# Shaping an antibody to the helical surface of VspR

The binder covers a largely helical surface of VspR, a transcriptional regulator from Vibrio tapetis, where acidic and polar side chains lie beside a nonpolar patch of leucine, valine and alanine. It is an antibody Fv, and it meets this surface through its complementarity-determining regions (CDRs).

Target sequence: MVCGRYMKPSKKISADMHKLLIEKRMDGFSIVEAREASLSGKAMPNELGKYHQRIYRQIWQLEKKNWLRSEGYGKSKRYFKTAVFESFQFHLKTNNKRSYAAENINSNYSVLVYERNEAQGELEVVLGEIEEYRSLKNRFPELESRLTPFQEDATERSARLLSRVNVLTKVLKTLTEGAKEC

Starting design: VH: QVQLQESGPGLVKPSETLSLTCTVSGGSLGGFQISWIRQPPGKGLEWIGYIGQSGFARYNPSLKSRVTISVDTAKNQFSLNLNSVTAADTAVYYCARSQYQFSNGIILLLGMDVWGQGTPVTVSS VL: DIVMTQSPLSLPVTPGEPASMSCRSSQSLLAYEGVYALDWYLQKPGQSPQLLIYLASNLASGVSDRFSGSGSGTNFTLKISRVEAEDVGVYYCMQKNLVPRTFGPGTKVDIK

A model of the two together, with the target as the first chain:
Amino acid sequence: MVCGRYMKPSKKISADMHKLLIEKRMDGFSIVEAREASLSGKAMPNELGKYHQRIYRQIWQLEKKNWLRSEGYGKSKRYFKTAVFESFQFHLKTNNKRSYAAENINSNYSVLVYERNEAQGELEVVLGEIEEYRSLKNRFPELESRLTPFQEDATERSARLLSRVNVLTKVLKTLTEGAKEC
Amino acid sequence: QVQLQESGPGLVKPSETLSLTCTVSGGSLGGFQISWIRQPPGKGLEWIGYIGQSGFARYNPSLKSRVTISVDTAKNQFSLNLNSVTAADTAVYYCARSQYQFSNGIILLLGMDVWGQGTPVTVSS
Amino acid sequence: DIVMTQSPLSLPVTPGEPASMSCRSSQSLLAYEGVYALDWYLQKPGQSPQLLIYLASNLASGVSDRFSGSGSGTNFTLKISRVEAEDVGVYYCMQKNLVPRTFGPGTKVDIK
């Protein structure tokens, strides 16, 4: 296996932010400037407010990650790329994917969805039992030897259930992802 | 990547019910649970409860008489209802996800690796 | 309820130097042989908590290997090998061995 240790770590970023920060190389910008730059095409009149909120939220998320920092406040607030931002290589998120799972699974595979959901429910109950055995052993230490076999049995059952959940989840994902390309 | 977002009213009157929703987006992978956690202003974190994808839930006994956590799997939404609120329930409310991992013949609950941004709630007349 | 305590509650640090903090539980956090149900979270100013260490010693995905966790039984330690400015915030330990899950009071890390 080839290891590219000298390469910058990769991070995923939204199409809007990739356009502003990577393609247009904006730095030291206001929210107004970001919104205007992101609207290089036309925005729908009745949805302009929602679009502006989406741009603001995305910038705010990058500031939370310390990928952007700001100076000033109110209308004079400006955003700057940080050294942390510059240490990464950015790729697009696939934000526009529709969930093909719900639309592309035919009735022949609906039984797999049912089986996965049933196994998930059983798993959650068994994990709850394990928690309860642990609680009882803590409250009544003298019962340790009696409860341990019960807890071990539940642990074994939970492992089988998680295996079923994981396999069915992977199979169902393959059935839907095979129908789409980014 | 999985993302969580809390939503709900930011202001609730005393004695009424606080209702919040956590929406999960970006994937539906393996087994996981959602915890609700709150943080009063200037204070630490308090665990409220968790719920699994099938609706199995456990609650903090200090809140159990007033709290319900539920799931709508069709919408990937996890809801918190807290009845009969008082000023003591003023806090930022978070939802967070933990995954299960099979390791060495046992199932481990991993840490809360995805958190929502938090939603501030004030209980005031 | 399992009571969690942390020390120090305030930890002034110098960038580039190591830092260490501890977490203690009122009861053993042993969940399975070799597995302790103790997680560490960092809450940077104005942000949601983020996972650093799970099950006492496992580094979360995407977290710098400057962070490490250790400990057993009732005593746990978080270490930062070289403090950076981005490490400022409140560090919480949390136990998940018994319901209710409980957090420690936090260690506030600030630059000197």

All structures and outcomes here come from comparing computed models, and none is measured. Binder residues carry H: for the heavy chain or L: for the light chain, while target residues have no prefix. Numbering is sequential along each chain and follows no antibody scheme. Each step compares a variant with the current lead, which at first is the starting design.

## Step 1: H:p.Gln53Ser

In CDR-H2, H:Gln53 rests against Gln120 and hydrogen-bonds to it, while its backbone bonds to Glu124. Does serine here reduce predicted affinity?

Result: Yes, predicted affinity decreases, and glutamine stays. The variant cannot be placed reliably on the target. Serine is probably too short to reach Gln120 as glutamine does.

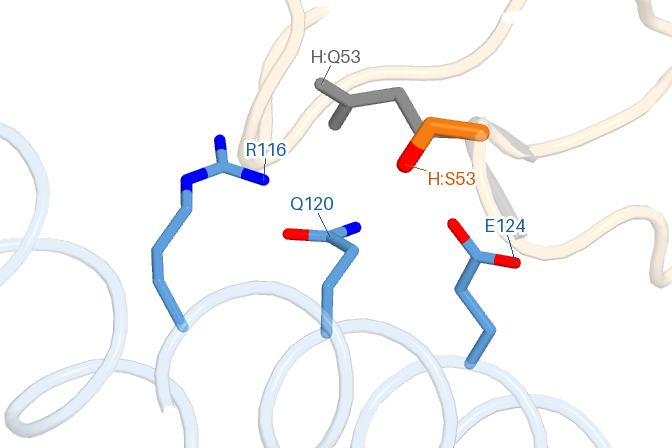
H:p.Gln53Ser is overlaid on the lead's pose, with the old side chain gray, the new one orange, and target residues Arg116, Gln120 and Glu124 blue. Only one of the repeated predictions is pictured each time, with dashes for its possible hydrogen bonds; only those that persist from model to model count as bonds in the text.

## Step 2: H:p.Ser54Leu

Next along the loop, H:Ser54 hydrogen-bonds to Glu124 through both backbone and side chain. Does leucine leave modelled affinity intact?

Result: No, modelled affinity drops, and the change is set aside. No dependable pose emerges. Leucine may be too bulky and nonpolar for a position so near an acidic group.

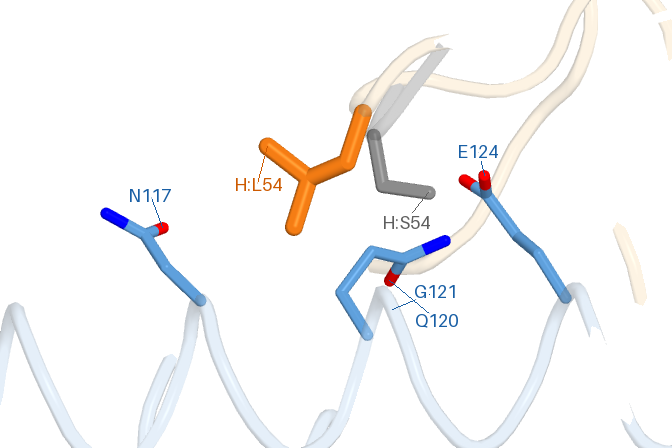
H:p.Ser54Leu is overlaid on the lead's pose beside Asn117, Gln120, Gly121 and Glu124.

## Step 3: H:p.Gly55Lys

H:Gly55, also in CDR-H2, only grazes Glu124. Is the lysine variant predicted to bind better than the current lead, worse, or the same?

Result: Worse, so glycine stays. The pose is uncertain. Although a positive charge might seem to suit an acidic surface, the loop may need a backbone turn that glycine makes more easily.

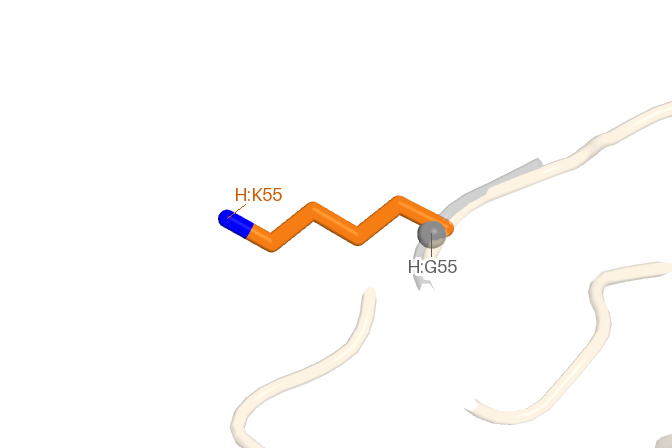
H:p.Gly55Lys is shown with no target residue near enough to draw.

## Step 4: H:p.Gly52Ile

H:Gly52 of the same loop also has only slight contact with Glu124. Does isoleucine reduce computed affinity?

Result: Yes, computed affinity falls sharply, and the lead stands. The model settles on no trustworthy pose. A branched side chain plausibly crowds the loop and displaces the neighbours that bond to Glu124.

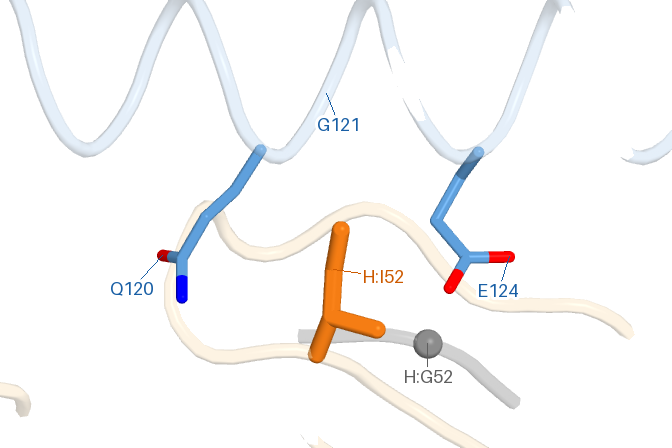
H:p.Gly52Ile is shown with Gln120, Gly121 and Glu124.

## Step 5: L:p.Tyr32Phe

In CDR-L1, L:Tyr32 brushes Ile130, Arg134, Gln151 and Thr155. Does phenylalanine, which lacks the hydroxyl, leave predicted affinity intact?

Result: Yes, predicted affinity is about the same, and with no gain the lead keeps tyrosine. The pose shifts, and the new ring only skims Gln151. The hydroxyl seems to contribute little at this stage.

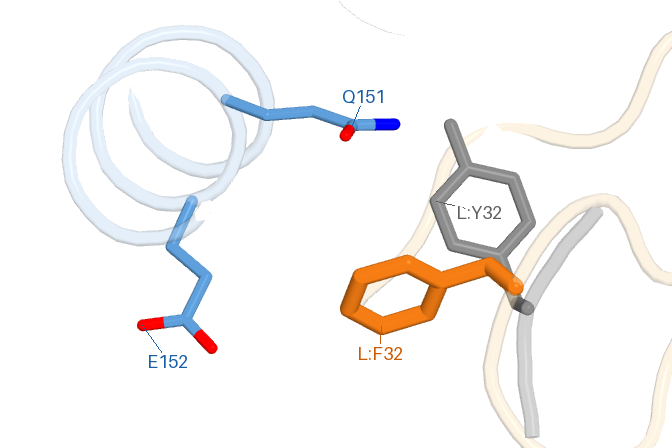
L:p.Tyr32Phe appears near Gln151 and Glu152, with the old binder overlaid on the new pose.

## Step 6: H:p.Ile107Asn

H:Ile107 of CDR-H3 nestles among Leu127, Ser158, Ala159 and Leu162. Is modelled binding better, worse or the same with asparagine?

Result: About the same, so the change is not kept. Asparagine hydrogen-bonds to the backbone and side chain of Ser158 and still lies against Leu162. The new bonds may offset the lost nonpolar packing.

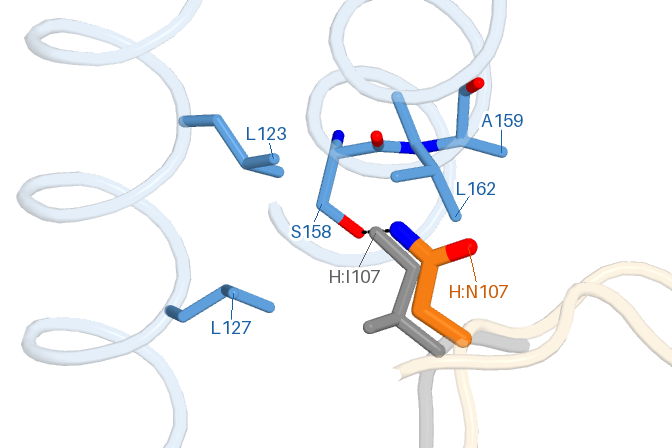
H:p.Ile107Asn is shown among Leu123, Leu127, Ser158, Ala159 and Leu162.

## Step 7: L:p.Leu98Trp

In CDR-L3, L:Leu98 lies against Arg134, Ser135 and Asn138. Does tryptophan reduce expected affinity?

Result: Yes, expected affinity decreases greatly, and leucine stays. The variant has no reliable placement. The large, rigid indole probably cannot fit where leucine meets the helix.

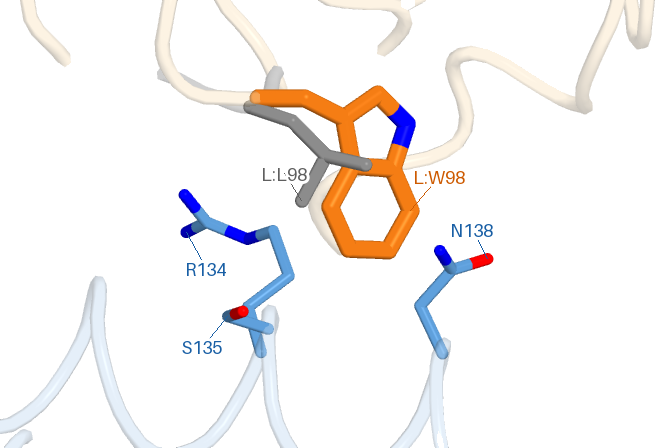
L:p.Leu98Trp is overlaid on the lead's pose beside Arg134, Ser135 and Asn138.

## Step 8: H:p.Phe56His

The ring of H:Phe56 in CDR-H2 covers Glu124, Val125 and Gly128. Does histidine leave computed affinity intact?

Result: Yes, computed affinity holds, and the lead is unchanged. Histidine rests on Glu124 and bonds to it through its own backbone. H:Ser54 trades its side-chain bond to Glu124 for one to the Gly121 backbone. This rearrangement may compensate for the reduced packing.

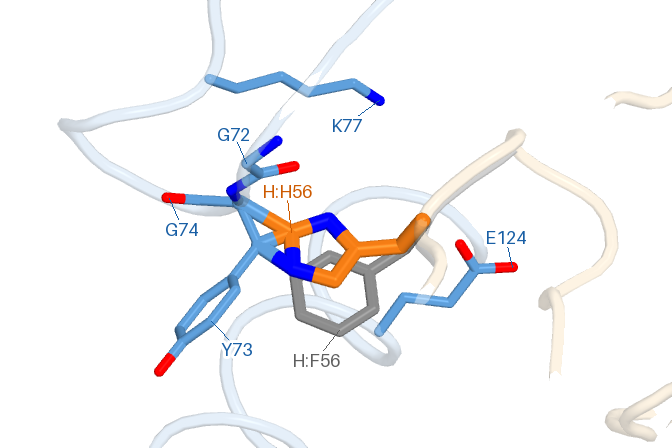
H:p.Phe56His appears with Gly72, Tyr73, Gly74, Lys77 and Glu124, with the old binder overlaid on the new pose.

## Step 9: L:p.Asn97Ser

L:Asn97 of CDR-L3 hydrogen-bonds through its backbone to Arg134. Is predicted binding better, worse or the same with serine?

Result: About the same, and asparagine stays. The backbone bond survives, though L:Leu98 loses its contact with Asn138. A bond made by the main chain probably depends little on which small polar side chain is attached.

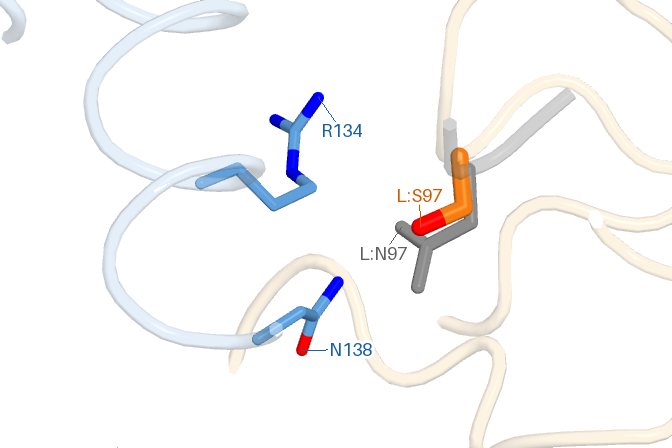
L:p.Asn97Ser is shown with Arg134 and Asn138.

## Step 10: H:p.Ser54Tyr

In the current lead, H:Ser54 still bonds to Glu124 through its backbone and hydroxyl. Does tyrosine reduce modelled affinity?

Result: Yes, modelled affinity decreases, so serine remains. No convincing pose is found. Tyrosine has a hydroxyl and leucine does not, yet both fare worse, which suggests that bulk is the shared problem.

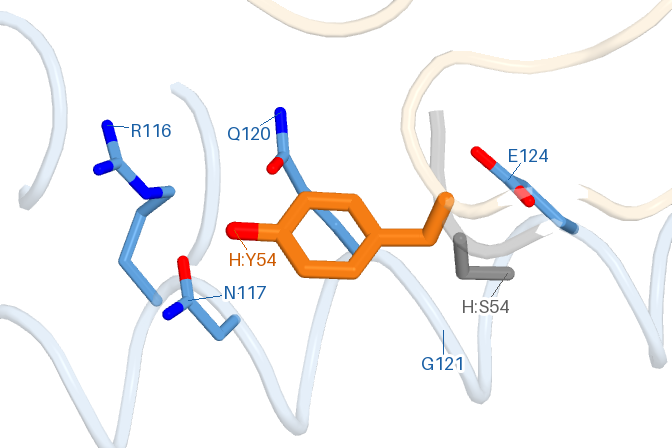
H:p.Ser54Tyr is shown with Arg116, Asn117, Gln120, Gly121 and Glu124.

## Step 11: H:p.Phe102Leu

H:Phe102 of CDR-H3 sits against Ala159. Does leucine leave predicted affinity as it is?

Result: No, predicted affinity actually increases, and this variant becomes the current lead. Leucine also sits against Ala159, so the contacts do not explain the gain. A smaller nonpolar group may simply settle more easily against the helix.

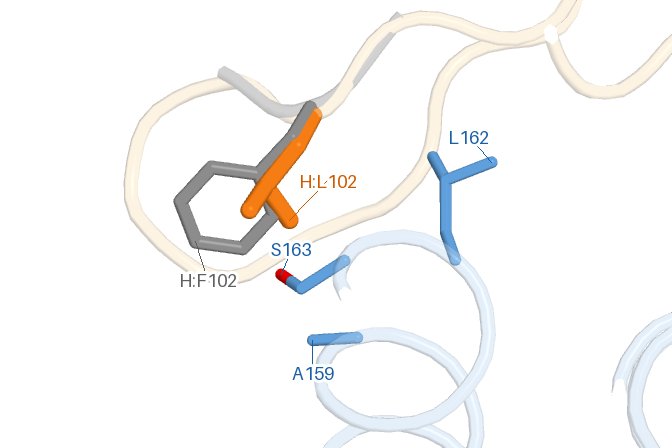
H:p.Phe102Leu appears with Ala159, Leu162 and Ser163, with the old binder overlaid on the new pose.

## Step 12: H:p.Gly31Val

In CDR-H1, H:Gly31 makes only glancing contact with Gln120, Leu162, Val165 and Asn166. Is computed binding better, worse or the same with valine?

Result: Better, and the change joins the current lead. Valine presses against Leu123, Leu162 and Val165. It likely covers nonpolar surface that glycine leaves open to water.

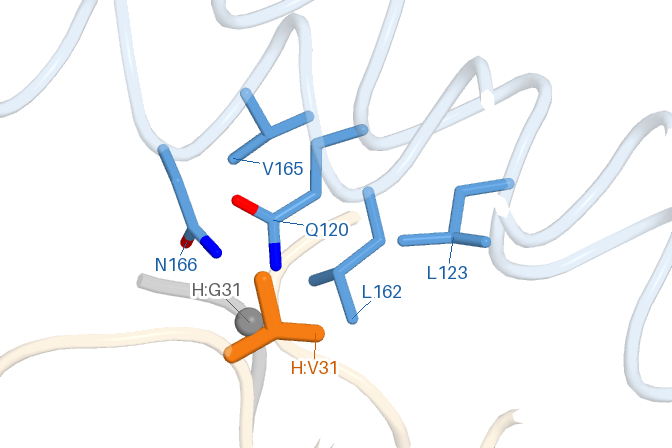
H:p.Gly31Val is shown with Gln120, Leu123, Leu162, Val165 and Asn166.

## Step 13: H:p.Ile107Val

H:Ile107 still contacts Leu127, Ser158, Ala159 and Leu162. Does valine, one carbon smaller, reduce expected affinity?

Result: No, expected affinity increases, and the change is carried forward. Valine keeps the same partners, while H:Val31 loses contact with Leu123 and H:Ile106 with Thr155, so contacts alone do not account for the gain. The site may be tight for isoleucine: valine could ease the fit while retaining the packing that asparagine gives up.

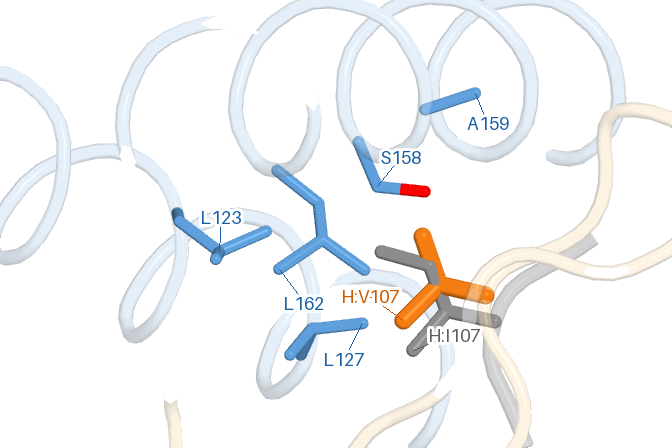
H:p.Ile107Val is shown among Leu123, Leu127, Ser158, Ala159 and Leu162.

## Step 14: L:p.Arg101Tyr

L:Arg101 of CDR-L3 forms a salt bridge with Glu131 in the starting design but hardly reaches it in the current lead. Does tyrosine leave modelled affinity intact?

Result: Yes, modelled affinity is essentially intact, and the lead keeps arginine. Tyrosine hydrogen-bonds to Glu131. The positive charge seems dispensable, perhaps because H:Arg58 already pairs with that glutamate.

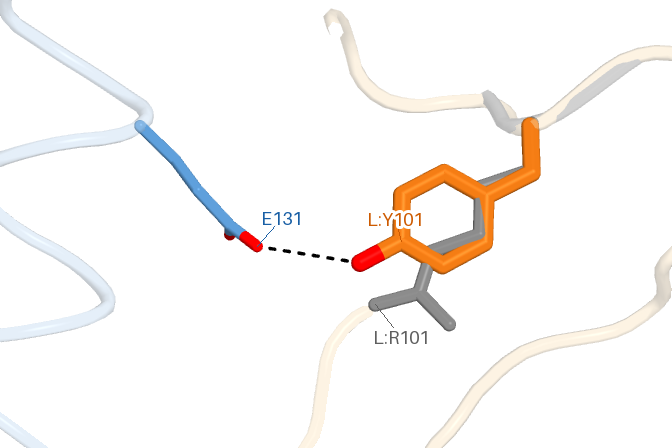
L:p.Arg101Tyr appears beside Glu131, with the old binder overlaid on the new pose.

## Step 15: H:p.Phe56Tyr

H:Phe56 now touches Tyr73 as well as Glu124, Val125 and Gly128, and its backbone bonds to Glu124. Is predicted binding better, worse or the same with tyrosine?

Result: About the same, so phenylalanine stays. Tyrosine keeps these contacts except the one with Tyr73. Elsewhere, H:Arg58 loses its bond to the Gly128 backbone and L:Leu98 its packing against Ser135. Taken with histidine, this suggests that several flat rings serve about equally here.

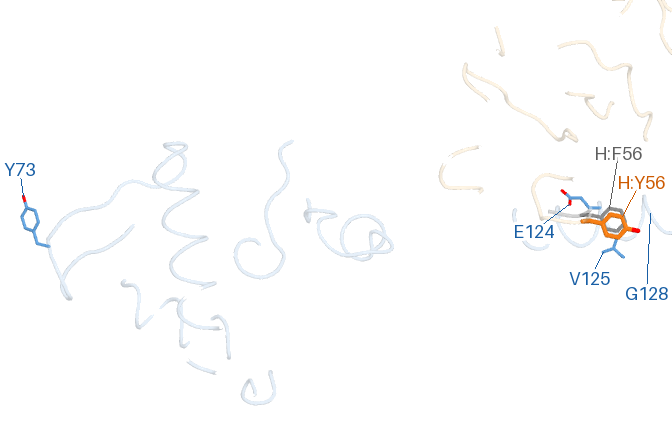
H:p.Phe56Tyr is shown with Tyr73, Glu124, Val125 and Gly128.

## Step 16: H:p.Val31Lys

H:Val31 of CDR-H1 leans on Leu162 and Val165. Does lysine reduce computed affinity?

Result: Yes, computed affinity decreases, and valine stays. Lysine reaches the same residues, but H:Gln53 loses both its bond and its packing with Gln120, and H:Arg58 loses its bond to the Gly128 backbone. A long, charged side chain on this nonpolar patch may nudge CDR-H2 out of place.

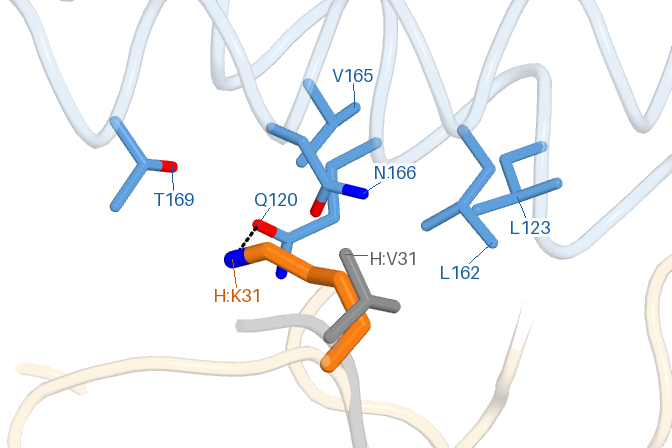
H:p.Val31Lys is shown with Gln120, Leu123, Leu162, Val165, Asn166 and Thr169.

## Step 17: H:p.Gly30Thr

H:Gly30 of CDR-H1 has no consistent contact with the target. Does threonine leave predicted affinity intact?

Result: Yes, predicted affinity is about level, and the change is not kept. Threonine finds no steady partner either, which probably explains why it matters little. H:Arg58 loses its bond to the Gly128 backbone at no evident cost.

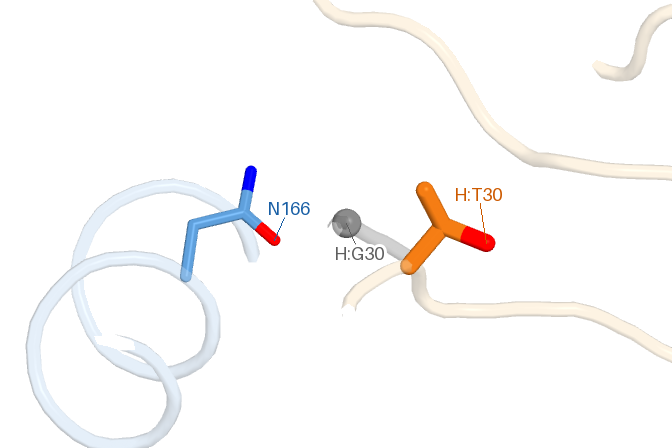
H:p.Gly30Thr is shown with Asn166.

## The best design

The best design of the series combines H:p.Phe102Leu, H:p.Gly31Val and H:p.Ile107Val. It is predicted to bind far better than the start, and its interface is modelled with confidence.

Its sequence: VH: QVQLQESGPGLVKPSETLSLTCTVSGGSLGVFQISWIRQPPGKGLEWIGYIGQSGFARYNPSLKSRVTISVDTAKNQFSLNLNSVTAADTAVYYCARSQYQLSNGIVLLLGMDVWGQGTPVTVSS VL: DIVMTQSPLSLPVTPGEPASMSCRSSQSLLAYEGVYALDWYLQKPGQSPQLLIYLASNLASGVSDRFSGSGSGTNFTLKISRVEAEDVGVYYCMQKNLVPRTFGPGTKVDIK

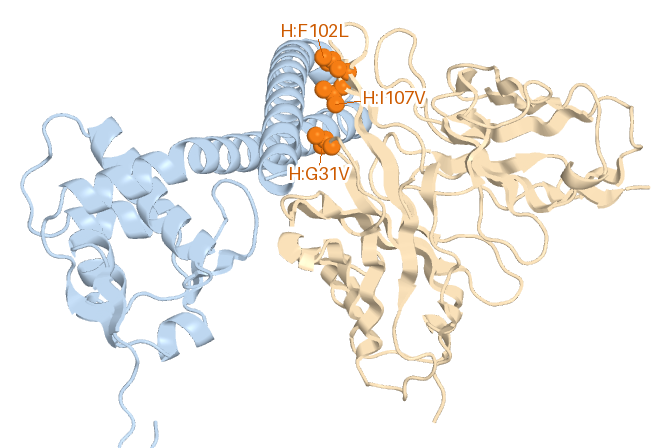
The whole complex shows the target in pale blue and the binder in pale orange, with side chains that differ from the start as orange spheres.

## What VspR wants from a binder

On the nonpolar patch, the predictions favor compact aliphatic side chains: H:Val31 against Leu162 and Val165, H:Leu102 against Ala159, and H:Val107 among Leu127, Ser158, Ala159 and Leu162.

Along the acidic helix, they favor a CDR-H2 that stays small at H:Gly52, H:Ser54 and H:Gly55, with H:Gln53 reaching Gln120 and backbone groups bonding to Glu124. Histidine or tyrosine serves about as well as H:Phe56. H:Tyr50 bonds to Glu131, H:Arg58 forms salt bridges with Glu131 and Glu132, and H:Tyr100 rests on Leu127, though no step tests those three positions.

On the light chain, the predictions favor keeping L:Leu98 against Arg134 and Ser135, while the changes tried at L:Tyr32, L:Asn97 and L:Arg101 make little difference. They argue against tryptophan in place of L:Leu98, bulk at the small CDR-H2 positions, shortening H:Gln53 to serine, and lysine in place of H:Val31.